# Tuning a minibinder against an outer membrane beta-barrel protein

The target was an outer membrane protein beta-barrel domain-containing protein from Alteromonadales; the sequence may represent just one domain.

Target sequence: MKIAVFGAGALCLVAFSSNANPELGVMVGSDNGISAQFNDIRVNLGLNDFSLSGDKIIGFPEQQYFYYGFGGKWSDHHHHKLGARAVFGAHTVVDKFRFFAELQPIVYVIDDLEVKLEASAGVRYMF

Starting binder, 64 residues: MDTPTAIFIAYASVVLAVQNTDDPEKIKETVEEATEIVEEAVKDDGEDEEPVEIFKIMTAIPTA

Structure prediction before any mutation:
Amino acid sequence: MKIAVFGAGALCLVAFSSNANPELGVMVGSDNGISAQFNDIRVNLGLNDFSLSGDKIIGFPEQQYFYYGFGGKWSDHHHHKLGARAVFGAHTVVDKFRFFAELQPIVYVIDDLEVKLEASAGVRYMF
Amino acid sequence: MDTPTAIFIAYASVVLAVQNTDDPEKIKETVEEATEIVEEAVKDDGEDEEPVEIFKIMTAIPTA
Repeated sequence: MKIAVFGAGALCLVAFSSNANPELGVMVGSDNGISAQFNDIRVNLGLNDFSLSGDKIIGFPEQQYFYYGFGGKWSDHHHHKLGARAVFGAHTVVDKFRFFAELQPIVYVIDDLEVKLEASAGVRYMF
Repeated sequence: MDTPTAIFIAYASVVLAVQNTDDPEKIKETVEEATEIVEEAVKDDGEDEEPVEIFKIMTAIPTA
């Protein structure tokens, strides 16, 4: 336990030492909970169904209004599955706050192939 | 209203519509109205229409 916690702590410190730009906040939508982003890696934790998602976020080269990405999601709901998803969103920054809204087409693959369109919106504080 | 905020609000209205209704005609109406907002905001910034094209591509998913 302590060695694993120490190792996780050391990895977090290395991430911050690598000039990560951490953001932490909340989201609502298909999943309600916590949204965190470290540069181009986004991690969301849904608290209403215990879901965990991770995405790589990519910007467009000529404008900063929109972003896209891809990643995966685990869900602990009765029909919860492992899914692969794309992300298509918009964001804007006001002071130290990033507001975001996105559509997330997802394919759940564990029991049956199921295609859904999910959505999230929220705000993160930029440290 | 500045351009980044106007574009965000337009996209967020589509996201909200997708979350709150299953009616494709209501989603299509919201997308059409939001597209006009993006077109006006981009027009205020000059000749670059790429954000309008990206918006249309991204909002085609819920209207397909």

The site spanned the target's strands around F66, F88–T92, F99–L103 and L117, along with loop residues such as G29, F60, E62 and Y65. The binder faced it with helices 1 and 3. All structures and binding effects here were computed, not measured. Each variant added binder mutations to the best design so far and was compared with it.

## 1. Y11E, I54E

Y11E with I54E ranked far worse, and no reliable pose emerged. Binder Y11 had lain among target F66, F88, G89, A90, A101 and L103, hydrogen-bonding to F88's backbone, while binder I54 met target F60, Q63 and F66. Burying carboxylates against such largely nonpolar surfaces was probably costly.

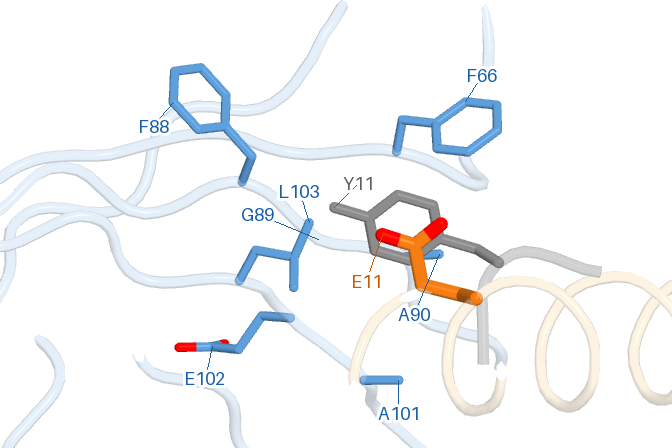
Y11E beside target F66, F88, A101 and L103, with the old side chain gray, the new one orange and target residues blue. These views use one predicted model apiece and draw its polar contacts as dashes; the description keeps to bonds found in a majority of the models.

## 2. T3K, P51R, I61V

T3K, P51R and I61V came out behind in the prediction. The lysine only grazed target Y65, the arginine kept Y65 but lost Q63, and the shorter valine held target F88 without reaching L117. Thinner packing may explain the decline.

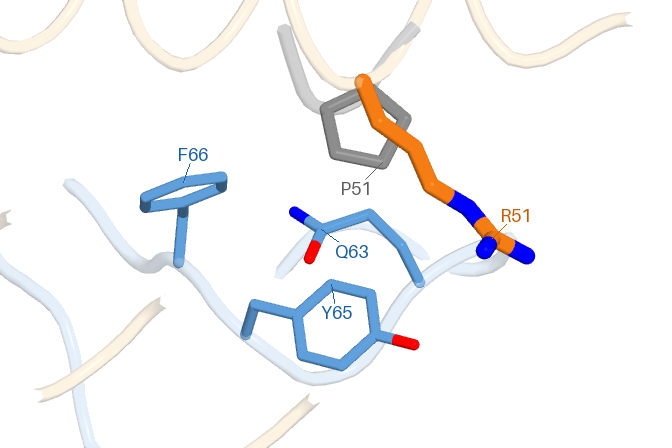
P51R with target Q63, Y65 and F66.

## 3. F8T, E50K, I61T

With F8T, E50K and I61T, the modelled interface deteriorated. The lysine turned a like-charge pairing with target E62 into a salt bridge, and binder T8 hydrogen-bonded to target H91's backbone. However, T8 lost the old ring's contacts with target F99, F100 and A101, and binder T61 disengaged. The polar gains apparently could not repay the lost packing.

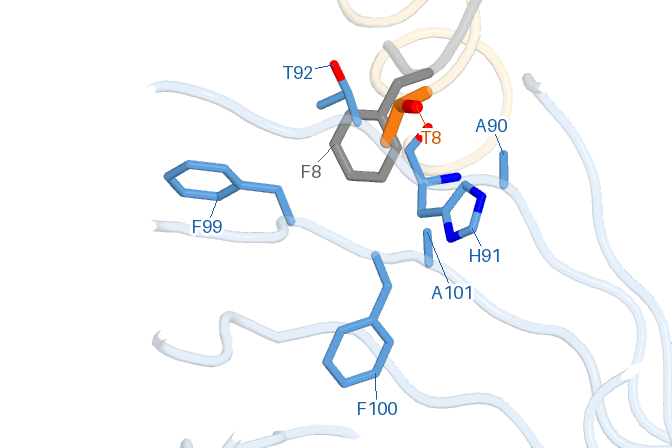
F8T with target A90–T92 and F99–A101.

## 4. Y11R, P62D

Y11R plus P62D fell far behind, leaving the model unsure of the pose. Both put charges where the binder had touched target L103, and the arginine also removed the tyrosine ring. Either could have disrupted this greasy patch.

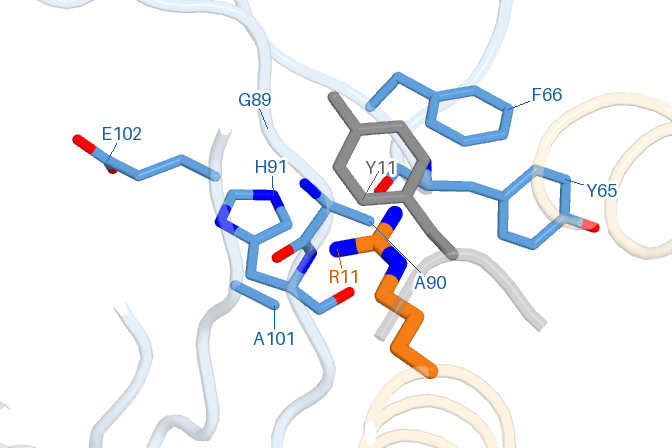
Y11R, overlaid on the earlier pose, near target F66, A90 and A101.

## 5. Y11K, F55Y, M58N

The combination Y11K, F55Y and M58N ranked much worse, without a dependable placement. All three original side chains had touched target F66. Surrounding that ring with more polar groups plausibly weakened the hydrophobic cluster.

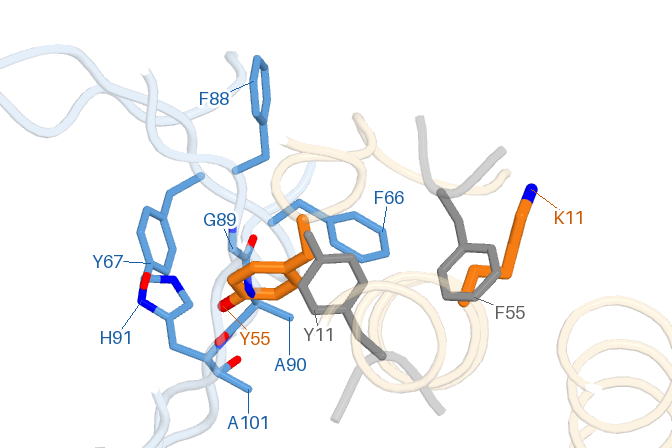
Y11K and F55Y, overlaid on the earlier pose, near target F66, F88 and A90.

## 6. F8L, E50L, P51K

The modelled interface deteriorated sharply with F8L, E50L and P51K. Binder L8 kept most of the phenylalanine's neighbors but lost target H91. The other leucine removed the like-charge pairing with target E62, and the lysine lost target Q63. These modest changes did not explain so large a drop.

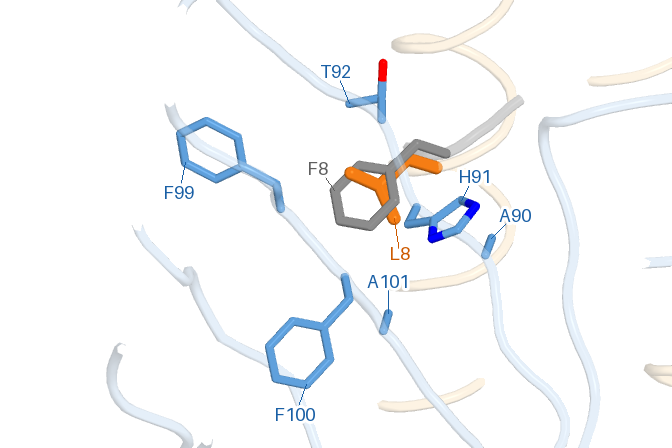
F8L with target A90–T92 and F99–A101.

## 7. Y11F, V15I, D48E

Y11F, V15I and D48E ranked far worse and yielded no trustworthy pose, despite their conservative chemistry. Phenylalanine lacked the hydroxyl for bonding to target F88's backbone, isoleucine added bulk where valine had met target A101–L103, and glutamate retained the charge near target E62. The cause remained unresolved.

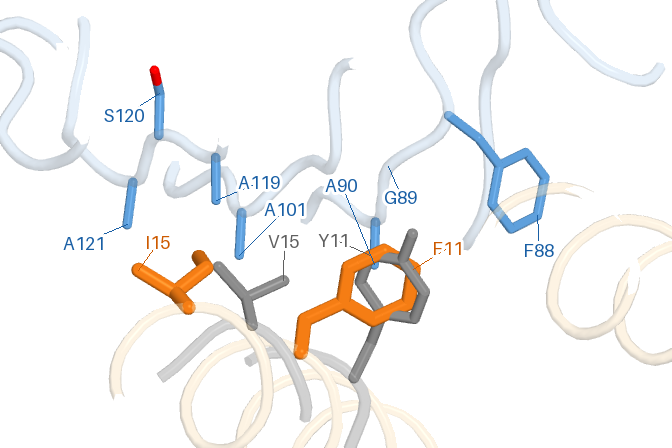
Y11F and V15I with target F88, A90, A101 and A119.

## 8. I7V, E50P, M58W

Together, I7V, E50P and M58W came out far behind in the prediction. The valine preserved contact with target Y65 and F66, and the tryptophan added F60, Y67 and Y68. Yet binder F8 lost target A90, and binder I61 lost target L117. The bulky ring may have shifted the binder, or proline may have strained helix 3.

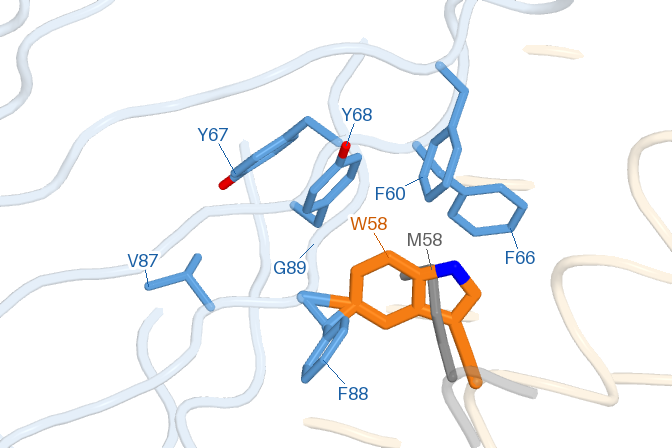
M58W with target F60, F66–Y68 and F88.

## 9. I7V, Y11S

Pairing I7V with Y11S ranked much worse. The valine again kept its partners, but serine merely brushed target F66, A90 and A101 and lost the bond to F88. Binder F8 also lost target A90 and H91, suggesting that the tyrosine had helped seat helix 1.

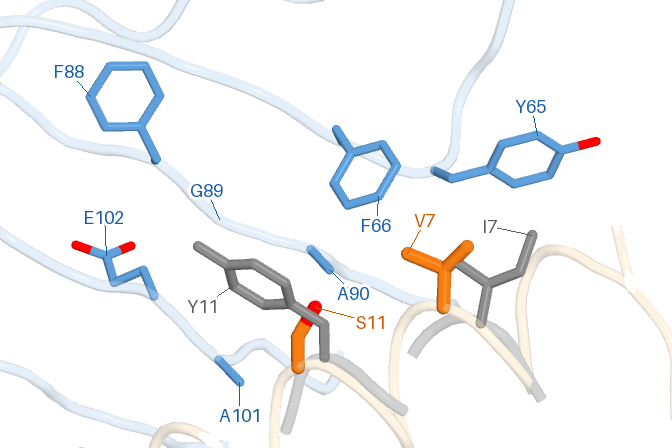
Y11S and I7V with target Y65, F66, F88 and A101.

## 10. P51M, I61M

Under P51M and I61M, the modelled interface deteriorated. The methionines reached further, adding target F66 and P105 respectively, while binder T3 lost target Y65 and binder I54 lost target Q63. Extra reach alone did not help, perhaps because it unsettled existing packing.

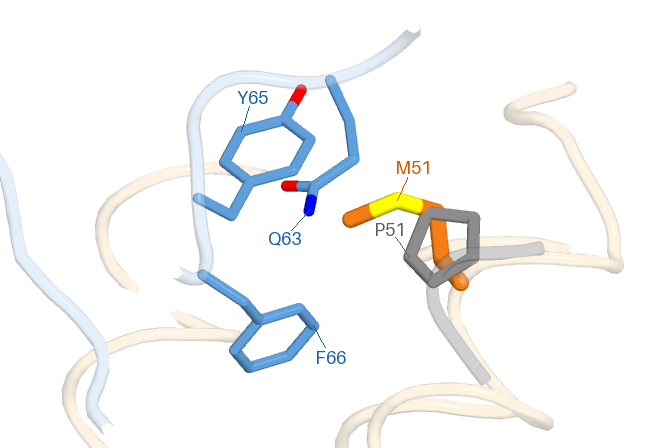
P51M with target Q63, Y65 and F66.

## 11. A12L, M58F

A12L with M58F came out ahead in the prediction and became the best design so far. Leucine rested against target A101, which alanine had scarcely reached. Phenylalanine kept target F66 and F88, trading G89 for F60 and Y67. Both plausibly filled nonpolar space, though their contributions were not separated. Both were carried forward.

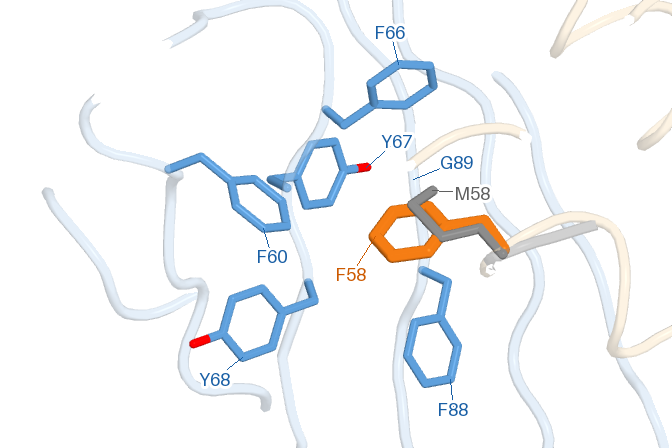
M58F with target F60, F66, Y67 and F88.

## 12. Y11S, V15L

Y11S and V15L ranked far worse, with no convincing pose. Serine again stripped away the ring and its bond to target F88, while leucine enlarged the side chain facing target A101–L103. The earlier serine result made the missing tyrosine a likely contributor.

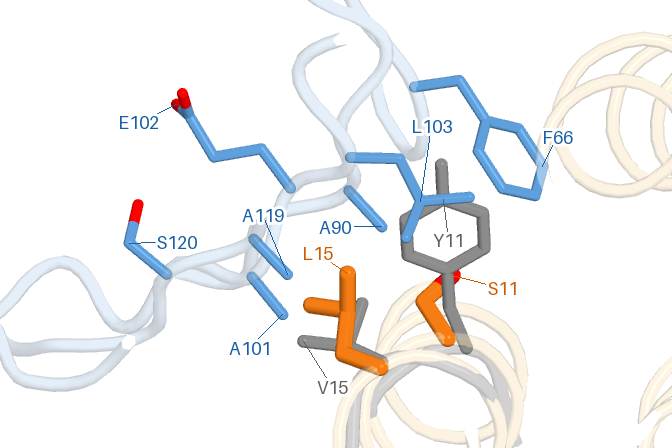
V15L and Y11S, overlaid on the earlier pose, near target F66, A90 and A101–L103.

## 13. F8A, F58N

F8A combined with F58N fell far behind, and the binder's placement became uncertain. One ring had covered target A90–T92 and F99–A101; the other had nestled among target F60, F66, Y67 and F88. Removing both probably cost each helix an anchor.

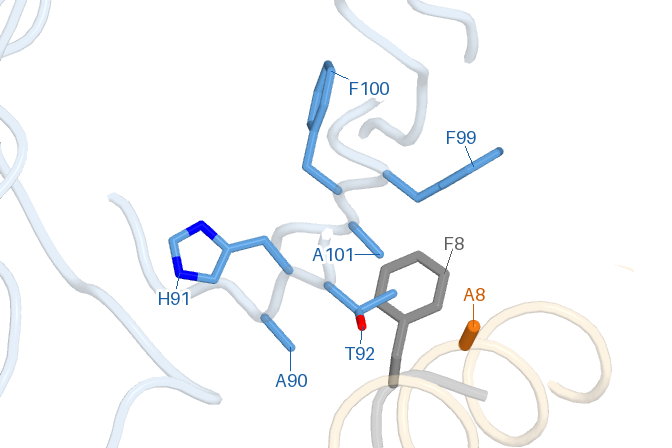
F8A, overlaid on the earlier pose, near target A90–T92 and F99–A101.

## 14. I7T, Y11F, V18P

I7T, Y11F and V18P made the modelled interface deteriorate greatly. The phenylalanine retained the tyrosine's packing but not its hydrogen bond to target F88. Threonine lost target F66, and proline, a helix breaker, lost target L103 and L117. The hydroxyl's own value therefore stayed uncertain.

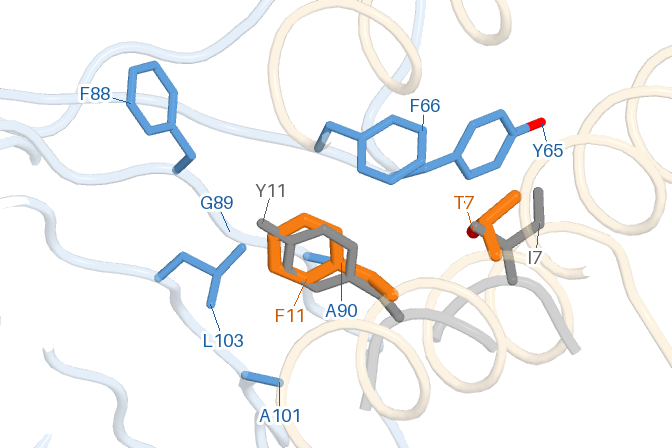
Y11F and I7T with target Y65, F66, F88 and L103.

## 15. Q19R, E50K, F55H

The variant carrying Q19R, E50K and F55H ranked far worse and had no credible pose. In the best design so far, binder Q19 had hydrogen-bonded to target S30 and A119's backbone. Arginine may have been too large there, or histidine too polar against target F66.

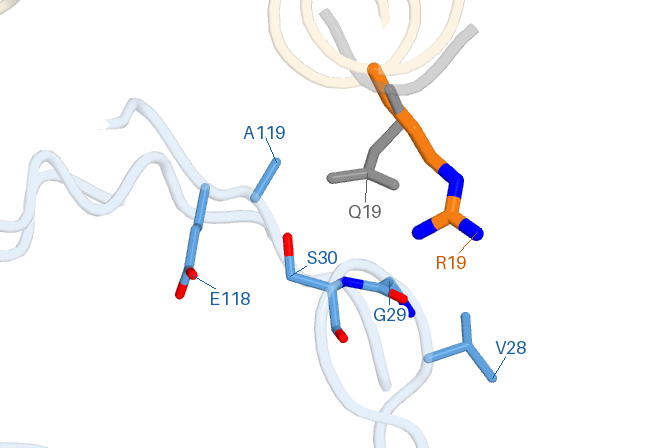
Q19R with target G29, S30 and A119.

## 16. Q19V, I57A, P62A

Q19V, I57A and P62A ranked better, and all were kept in the new best design so far. Valine stayed against target G29 and A119 without the glutamine's hydrogen bonds. Position 57 had no stable contact either way, and binder A62 only skimmed target L103 and L117. Meanwhile, binder V15 gained target S120 and binder V18 gained target A119. Helix 1 may have settled more snugly, but no single mutation could be credited.

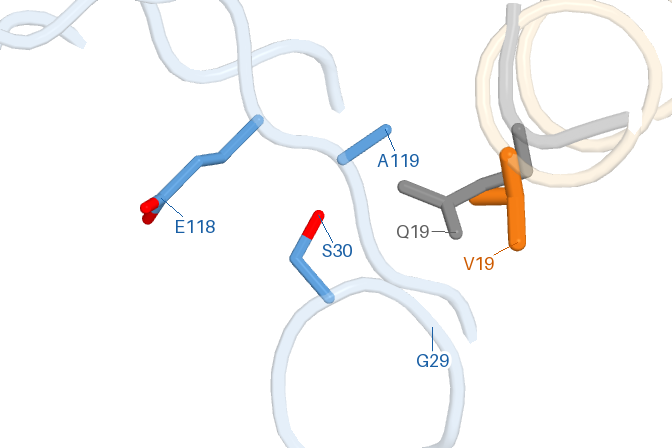
Q19V with target G29, S30 and A119.

## 17. E47G, F58M

E47G and F58M came out about level in the prediction and were not adopted. Glycine gave up a hydrogen bond to target Y65. Methionine held target F66 and F88 but lost F60 and Y67, while binder I61 gained target L103. Neither the loop's bond nor the ring at 58 seemed essential in this background.

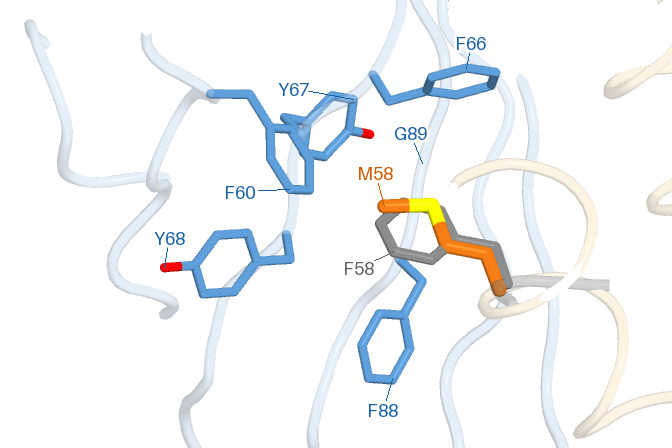
F58M with target F60, F66, Y67 and F88.

## 18. T3V, F8I, F55M

With T3V, F8I and F55M, the design ranked much worse. Valine and methionine kept target Y65 and F66 respectively, but isoleucine lost target F99–A101. Binder L12 also lost target A101, and binder V15 lost target E102 and L103, suggesting that helix 1 had shifted without the ring at 8.

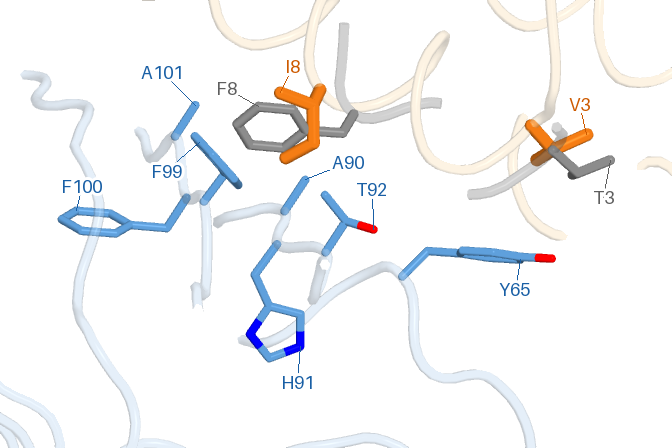
F8I and T3V with target Y65, A90–T92 and F99–A101.

## The resulting design and what the target wants

The overall best was variant 16, carrying A12L, Q19V, I57A, M58F and P62A. It ranked far better than the start, with a confidently predicted interface.

Final sequence: MDTPTAIFIAYLSVVLAVVNTDDPEKIKETVEEATEIVEEAVKDDGEDEEPVEIFKAFTAIATA

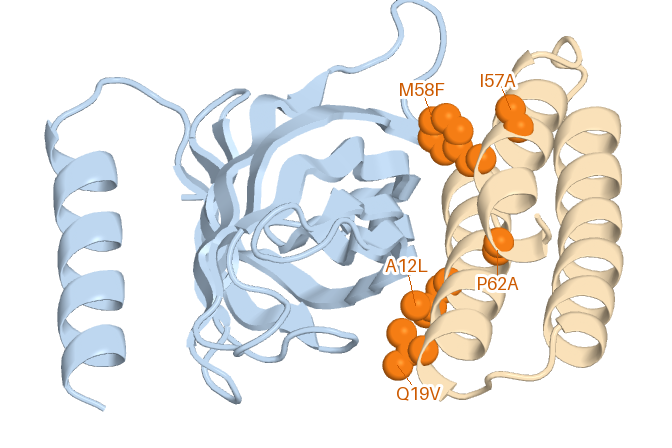
The whole final complex, with the target pale blue, the binder pale orange and side chains that differ from the start as orange spheres.

The predictions favored a mostly hydrophobic binder face built around F8 and Y11. Phenylalanine at 8 spanned target A90–T92 and F99–A101, and tyrosine at 11 combined broad packing with a hydrogen bond to target F88's backbone. Every variant replacing either ranked worse, although always alongside other mutations.

Further along helix 1, the favored design used leucine at 12 and compact valines at 15, 18 and 19 to cover target A101–L103, L117 and A119. Around target F66 and F88, the predictions favored nonpolar residues: binder I7, I54, F55, I61, and phenylalanine or methionine at 58.

The predictions argued against charged or small polar groups within this face, prolines introduced into the helices, and trading core packing for a salt bridge to target E62. Longer or bulkier side chains also deserved caution when their new contacts came with losses elsewhere.